The target is a cupin type-2 domain-containing protein from Pseudomonadota.

Target sequence: MALKVHNLLDSINVTPGSVPKINLLMTDDLASDVYYFEANSVLDWHRHPNGDQVFYFMQGEGTFYLQEEGGAEESVAVKAGSVVLAPKGTWHKVVAGNATMVAAQATKAGAGMEQRG

Starting minibinder sequence: QLREYPQDAIILRSDKTGKDFSFGISYFPKDNEAIIFAFDSDGKLLKRLDVQLKDRKNAWDEAERIVRAEFEKLQ

This is the structural model for those sequences.
Amino acid sequence: MALKVHNLLDSINVTPGSVPKINLLMTDDLASDVYYFEANSVLDWHRHPNGDQVFYFMQGEGTFYLQEEGGAEESVAVKAGSVVLAPKGTWHKVVAGNATMVAAQATKAGAGMEQRG
Amino acid sequence: QLREYPQDAIILRSDKTGKDFSFGISYFPKDNEAIIFAFDSDGKLLKRLDVQLKDRKNAWDEAERIVRAEFEKLQ
Repeated sequence: MALKVHNLLDSINVTPGSVPKINLLMTDDLASDVYYFEANSVLDWHRHPNGDQVFYFMQGEGTFYLQEEGGAEESVAVKAGSVVLAPKGTWHKVVAGNATMVAAQATKAGAGMEQRG
Repeated sequence: QLREYPQDAIILRSDKTGKDFSFGISYFPKDNEAIIFAFDSDGKLLKRLDVQLKDRKNAWDEAERIVRAEFEKLQ
């Protein structure tokens, strides 16, 4: 495997009307991805059935929501430097504030995804 | 080149052994490729399949067929 580097903040590319998951790296163990949020955009409720995911907020601000199945909804404000865990099987939603937000993540490779609803 | 990728998950239980197998599907529309991970009930990686899919219109159906074929081998 060759040494690689990705500079997430050098070319921020929002997609109008959506927040696509952009893969940066994939091994047998780990996937690393980035989301580029336009202001006020939403990565709606979803979960990863096969593994944990951690978010690293790199730029901007927003709100991270978490809910265990059958449990109460929790939320926390996030900003550049925030780190938040989405445990395996838990629901989460991410909402950008009034400016561009960049969130990187690391997830168990093959964690999959299930949209809520 | 960096690529967007929608994902899915499928859990299948063996009628023969009662064991669960979990599958993660990552689909890369740009290249019509999938990466499929198969796990045992403890979350141990059993297999990774990197697949060039044939037909964009049926990509998810093809990926699911591959998952089910792999499940038959594993159970």

All structures and effects described here come from a structural model, so they are plausible predictions that no measurement has verified.

## L45R/R48H

Relative to the starting design, which serves as the first template, L45R/R48H is expected to reduce affinity sharply. In the template, binder loop residue L45 rests against target D28, while R48 on the fourth strand forms a salt bridge with it. The variant cannot be placed reliably on the target. Histidine is shorter than arginine and mostly neutral, so the salt bridge probably suffers, although either substitution could be responsible.

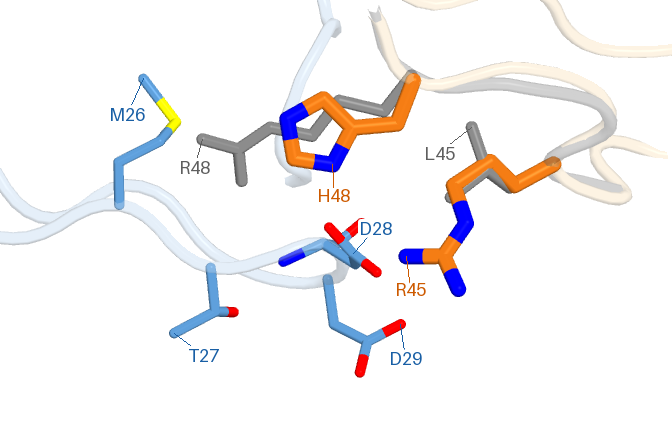
L45R/R48H overlaid on the template's pose near target M26, T27, D28 and D29, with old side chains in gray, new ones in orange and target residues in blue. Dashes in these pictures mark polar contacts in a single prediction; the discussion ignores those that don't recur across predictions.

## F39E

With F39E, predicted binding is greatly reduced. F39, on the binder's third strand, lies against target N50, K108 and G110, and the model finds no dependable binding mode without it. Glutamate might seem a good partner for the lysine, but this site apparently favors a broad nonpolar face over a charge that is costly to bury.

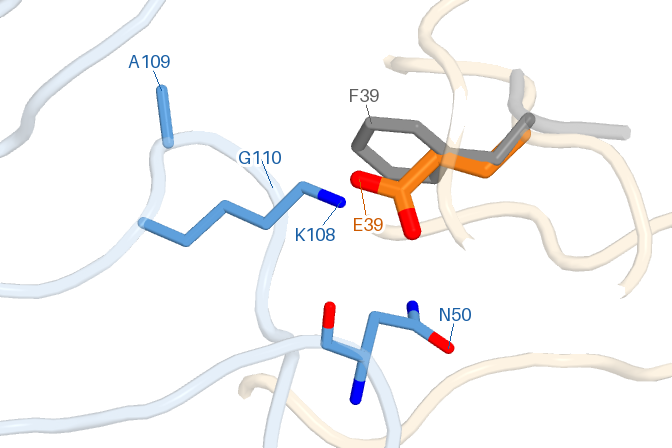
F39E overlaid on the template's pose, with target N50, K108, A109 and G110.

## D8E/F37V

The D8E/F37V variant underperforms badly in silico. Binder position 8 only grazes target G112 and M113 with either acid. On the third strand, F37 spans target M26, D28, A109 and G110, whereas valine reaches just G110.

Nearby, binder S22 replaces the F23 backbone as hydrogen-bond partner of target N50, binder R48 gains a bond to the target T27 backbone, and binder L45 leaves target D28. Lost aromatic packing is the likelier cause, though neither substitution is tested alone.

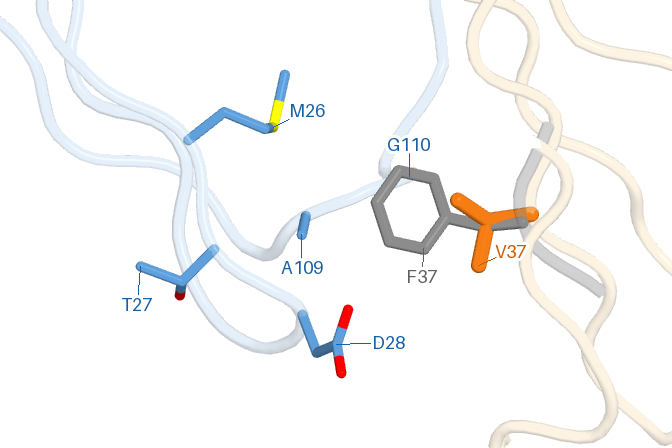
F37V with target M26, T27, D28, A109 and G110.

## R3H

R3H is expected to reduce affinity. R3, in the binder's N-terminal loop, makes a backbone-to-backbone hydrogen bond with target N23. Histidine merely brushes target K21, I22 and N23, and binder L2 and L45 lose their packing on target L24 and D28, respectively. The result suggests that the side chain helps position the loop, even though the bond itself uses main-chain atoms.

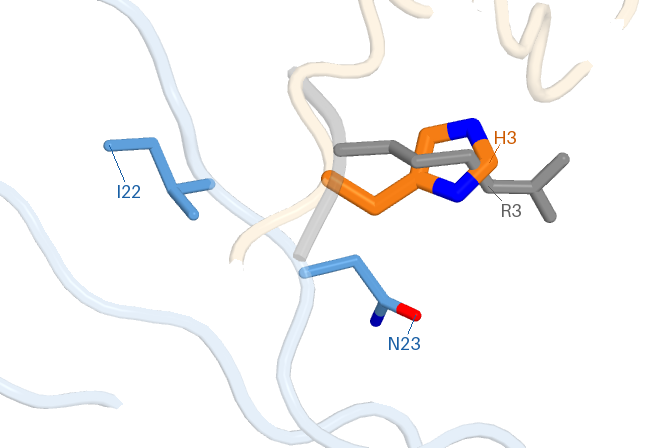
R3H beside target I22 and N23.

## A9F

Predicted binding falls steeply with A9F. A9, on the binder's first strand, sits against target P49, and the phenylalanine variant yields no trustworthy complex. Aromatic rings often stack well on proline, but here there is probably too little room for one.

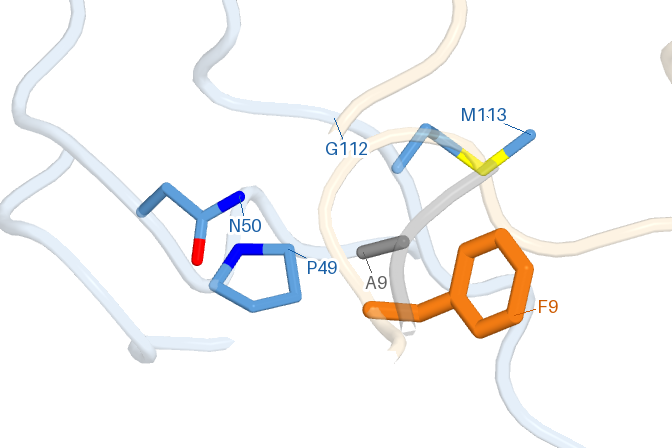
A9F superimposed on the template's pose, with target P49, N50, G112 and M113.

## A9Y

A9Y also underperforms the template by a wide margin in silico. The compact contact between binder A9 and target P49 again gives way to an uncertain placement of the binder. Adding a hydroxyl to the ring offers no rescue, which points to size as the shared problem.

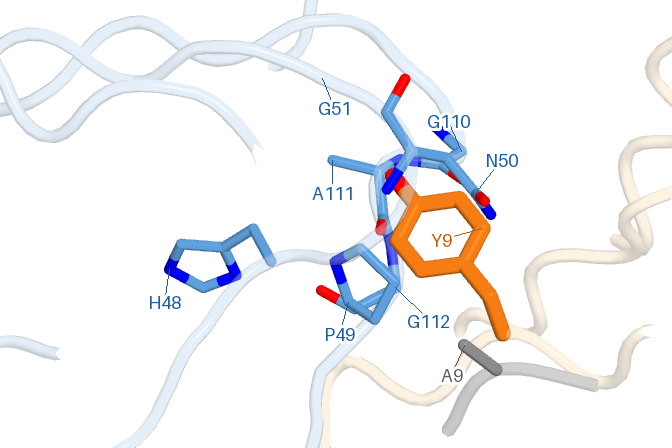
A9Y superimposed on the template's pose, with target H48 to G51 and G110 to G112.

## G24R

G24R is expected to reduce affinity greatly. G24, on the binder's second strand, makes only glancing contact with target N50, G110 and G112, yet with arginine there the model cannot settle on a complex. Glycine may be valuable for the space it leaves, letting these target loops approach the binder's sheet.

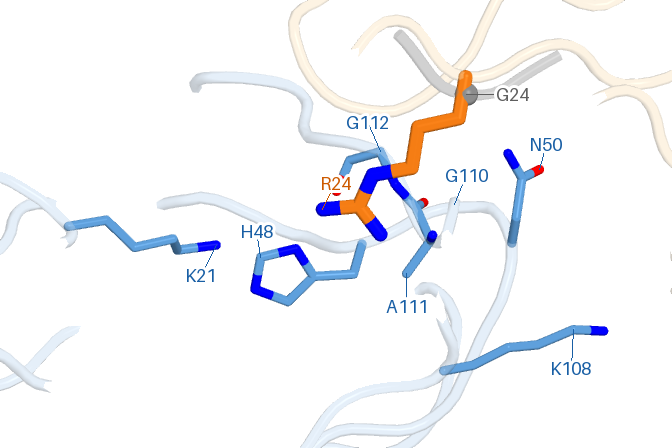
G24R laid onto the template's pose, with surrounding target residues including N50, K108, G110 and G112.

## Q7R/R48A

For Q7R/R48A, predicted binding is much reduced. Q7, on the binder's first strand, hydrogen-bonds to target K21 and lies against G112, while binder R48 pairs with target D28. No reliable binding mode emerges for the variant. Arginine at position 7 would bring a positive charge close to the lysine, and alanine at 48 cannot form a salt bridge. Either could account for the decline.

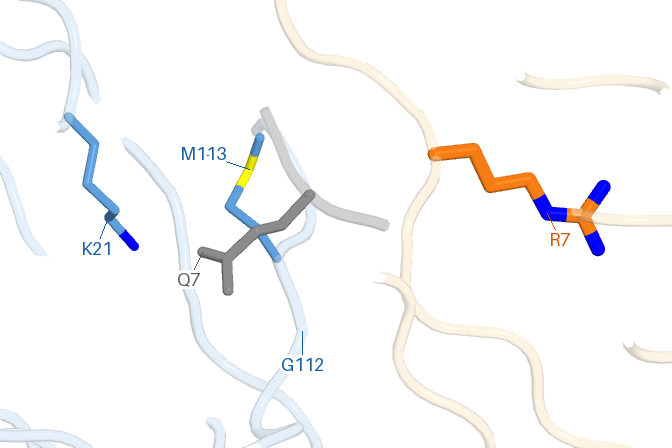
Q7R laid onto the template's pose, with target K21, G112 and M113.

## D8R

D8R outperforms the template in silico. Like the aspartate it replaces on the binder's first strand, arginine barely reaches target G112 and M113. The visible gain is elsewhere, in a hydrogen bond from binder Y5 to target N23. Reversing the charge might improve the overall electrostatics or adjust the neighboring loop, but the local contacts do not explain the benefit. D8R is carried forward in the new template.

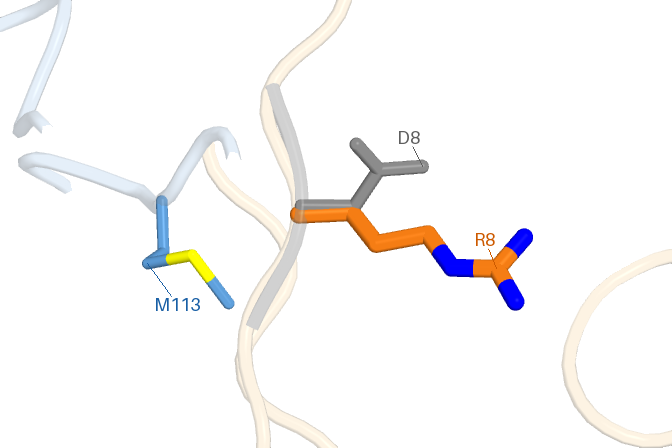
D8R beside target M113.

## L2N

L2N leaves predicted binding essentially unchanged. Near the binder's N-terminus, L2 lies against target H6, I22 and L24. Asparagine keeps the I22 contact but gives up the rest, and the hydrogen bond between binder Y5 and target N23 disappears. Leucine's nonpolar packing therefore seems to contribute little at this end of the chain. The template retains L2.

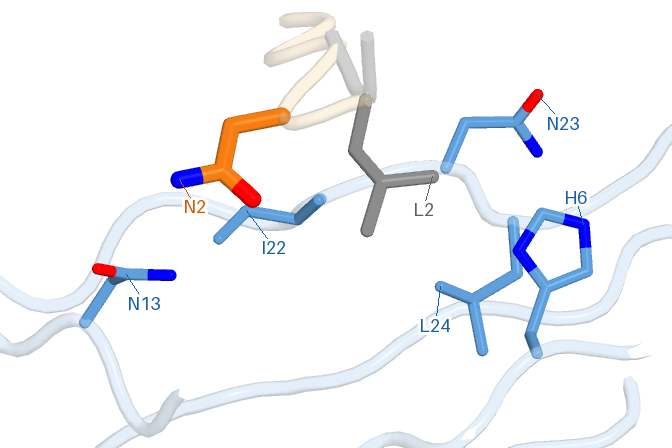
L2N with target H6, N13, I22, N23 and L24.

## G43A

Affinity is expected to drop with G43A. G43 sits in the loop after the binder's third strand, where its backbone hydrogen-bonds to target K108. Alanine loses that bond and hardly contacts the lysine. Glycine can adopt backbone angles that are unfavorable for other residues, so even a methyl group may turn the loop away from its partner.

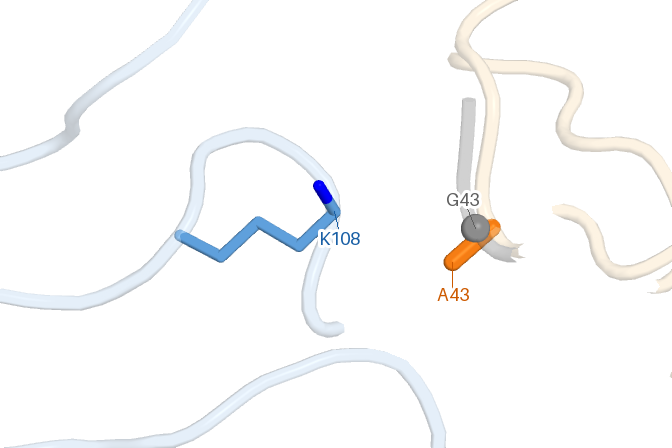
G43A beside target K108.

## E4M/F37R

In silico, E4M/F37R falls far short of the template. In the binder's N-terminal loop, methionine rests on target P20 just as glutamate does. Arginine at 37 hydrogen-bonds to the target T27 backbone and still contacts A109, but loses the phenylalanine's packing on M26, D28 and G110.

Binder Y5 also loses its bond to target N23, binder F28 leaves that same residue, and binder Q7 switches from target K21 to the G112 backbone. As with D8E/F37V, removal of the ring is the likely problem, though its effect is not isolated.

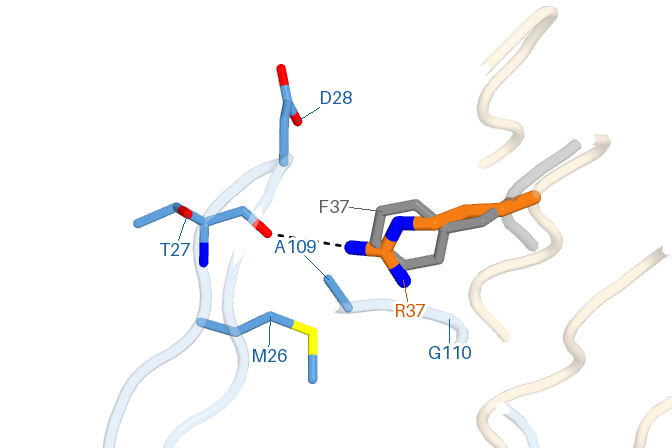
F37R with target M26, T27, D28, A109 and G110.

## Y5W

With Y5W, predicted binding is reduced. Y5, in the binder's N-terminal loop, shares a backbone hydrogen bond with target K21, packs against K21, N23, M26 and D33, and hydrogen-bonds to N23 and D33. Tryptophan keeps the backbone bond and much of the packing, and reaches target A31, but loses the bonds to N23 and D33.

Binder S22 and I35 gain contacts with target N50 and M26, respectively, while binder L2 and L45 lose theirs with target H6 and D28. A larger ring appears to be a poor trade for a well-placed polar group.

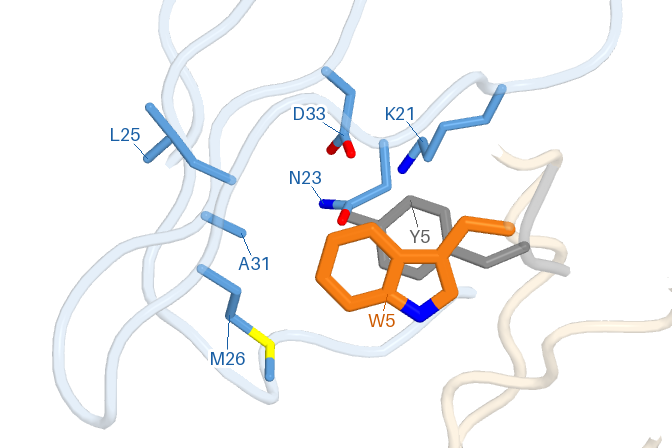
Y5W with target K21, N23, L25, M26, A31 and D33.

## A9S

The A9S variant underperforms in silico. Serine preserves the contact of binder position 9 with target P49 and adds hydrogen bonding to the target M113 backbone through both its main chain and its side chain. However, binder Q7 no longer packs against target G112, nor binder L2 against target H6. The new bonds may not repay the cost of fitting a hydroxyl into this tight spot and stripping it of water.

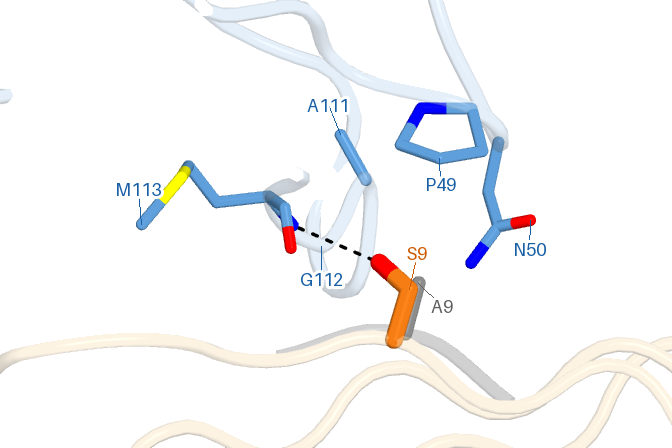
A9S with target P49, N50, A111, G112 and M113.

## L2P/Y5Q

L2P/Y5Q is expected to enhance affinity. Both positions lie in the binder's N-terminal loop. Proline keeps the leucine's contacts with target H6 and L24 but not I22. Glutamine retains the backbone bond to target K21, the packing on N23 and the hydrogen bond to D33, while giving up the tyrosine's other contacts. Binder F37 also stops touching target D28.

Proline may stiffen the loop, and glutamine may satisfy the aspartate with less bulk, but their contributions cannot be separated. Both substitutions join D8R in the template.

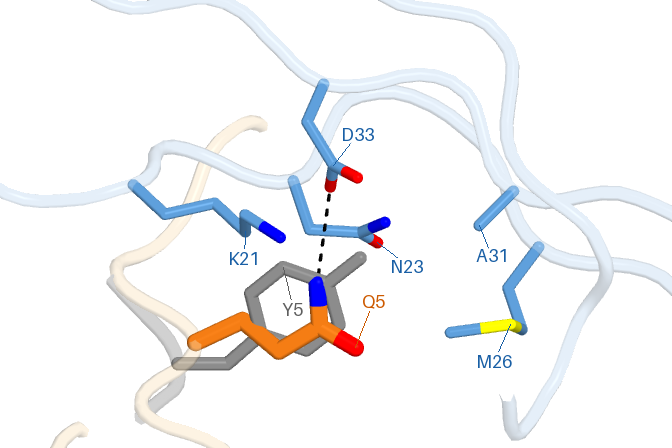
Y5Q with target K21, N23, M26, A31 and D33.

## E4A/S22L

Predicted binding is severely reduced by E4A/S22L. Binder E4 rests against target P20, and S22 on the binder's second strand lies at the edge of target N50. The variant has no convincing placement on the target. Alanine may be too short to cover the proline, or leucine may crowd the asparagine, and the pair leaves this unresolved.

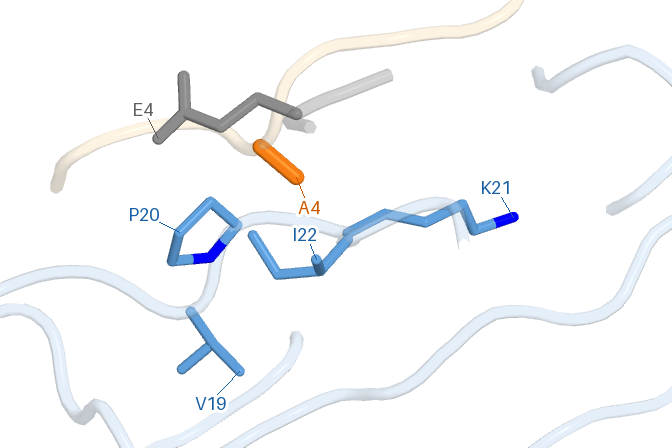
E4A overlaid on the template's pose, with target V19, P20, K21 and I22.

## A9V

A9V is expected to reduce affinity. In the current template, binder A9 packs against target P49 and G112 and shares a backbone hydrogen bond with M113. Valine keeps the P49 and M113 interactions but loses G112. Target N50 switches its hydrogen bond from the binder's F23 backbone to S22, and binder F37 regains contact with target D28. Even a small branched side chain seems to shift the fit, so alanine stays.

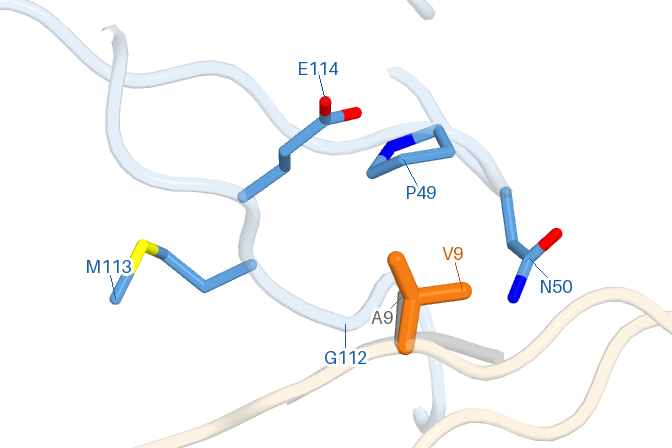
A9V with target P49, N50, G112, M113 and E114.

## Sequence and interface preferences

The best design overall carries L2P/Y5Q/D8R and greatly outperforms the starting design in silico, with a confidently modelled interface.

Final sequence: QPREQPQRAIILRSDKTGKDFSFGISYFPKDNEAIIFAFDSDGKLLKRLDVQLKDRKNAWDEAERIVRAEFEKLQ

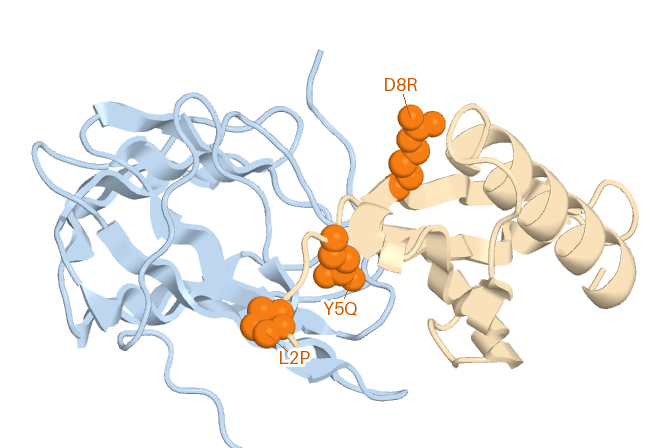
The final complex, with the target in pale blue, the binder in pale orange and side chains that differ from the start as orange spheres.

The predictions favor a binder whose N-terminal loop runs along target K21 to N23, held by backbone hydrogen bonds from R3 and Q5. Binder position 5 appears to need a polar group that reaches target D33, while Q7 bonds to target K21 and E4 covers target P20. Position 2 is more permissive, and the peripheral position 8 does better with arginine than aspartate.

On the binder's sheet, the model favors aromatic faces at F37, against target M26, A109 and G110, and at F39, against target N50, K108 and G110. Binder F28 packs on target N23, and the F23 backbone bonds to target N50. Binder R48 supplies a positive partner for target D28, although it is only ever changed alongside another residue.

Small residues matter too: the predictions prefer alanine at binder position 9 beside target P49, glycine at 24 facing the target loops, and glycine at 43 for the backbone bond to target K108. They argue against adding bulk or a hydroxyl at position 9, enlarging either glycine, placing histidine at 3 or tryptophan at 5, and exchanging F37 or F39 for small or charged side chains.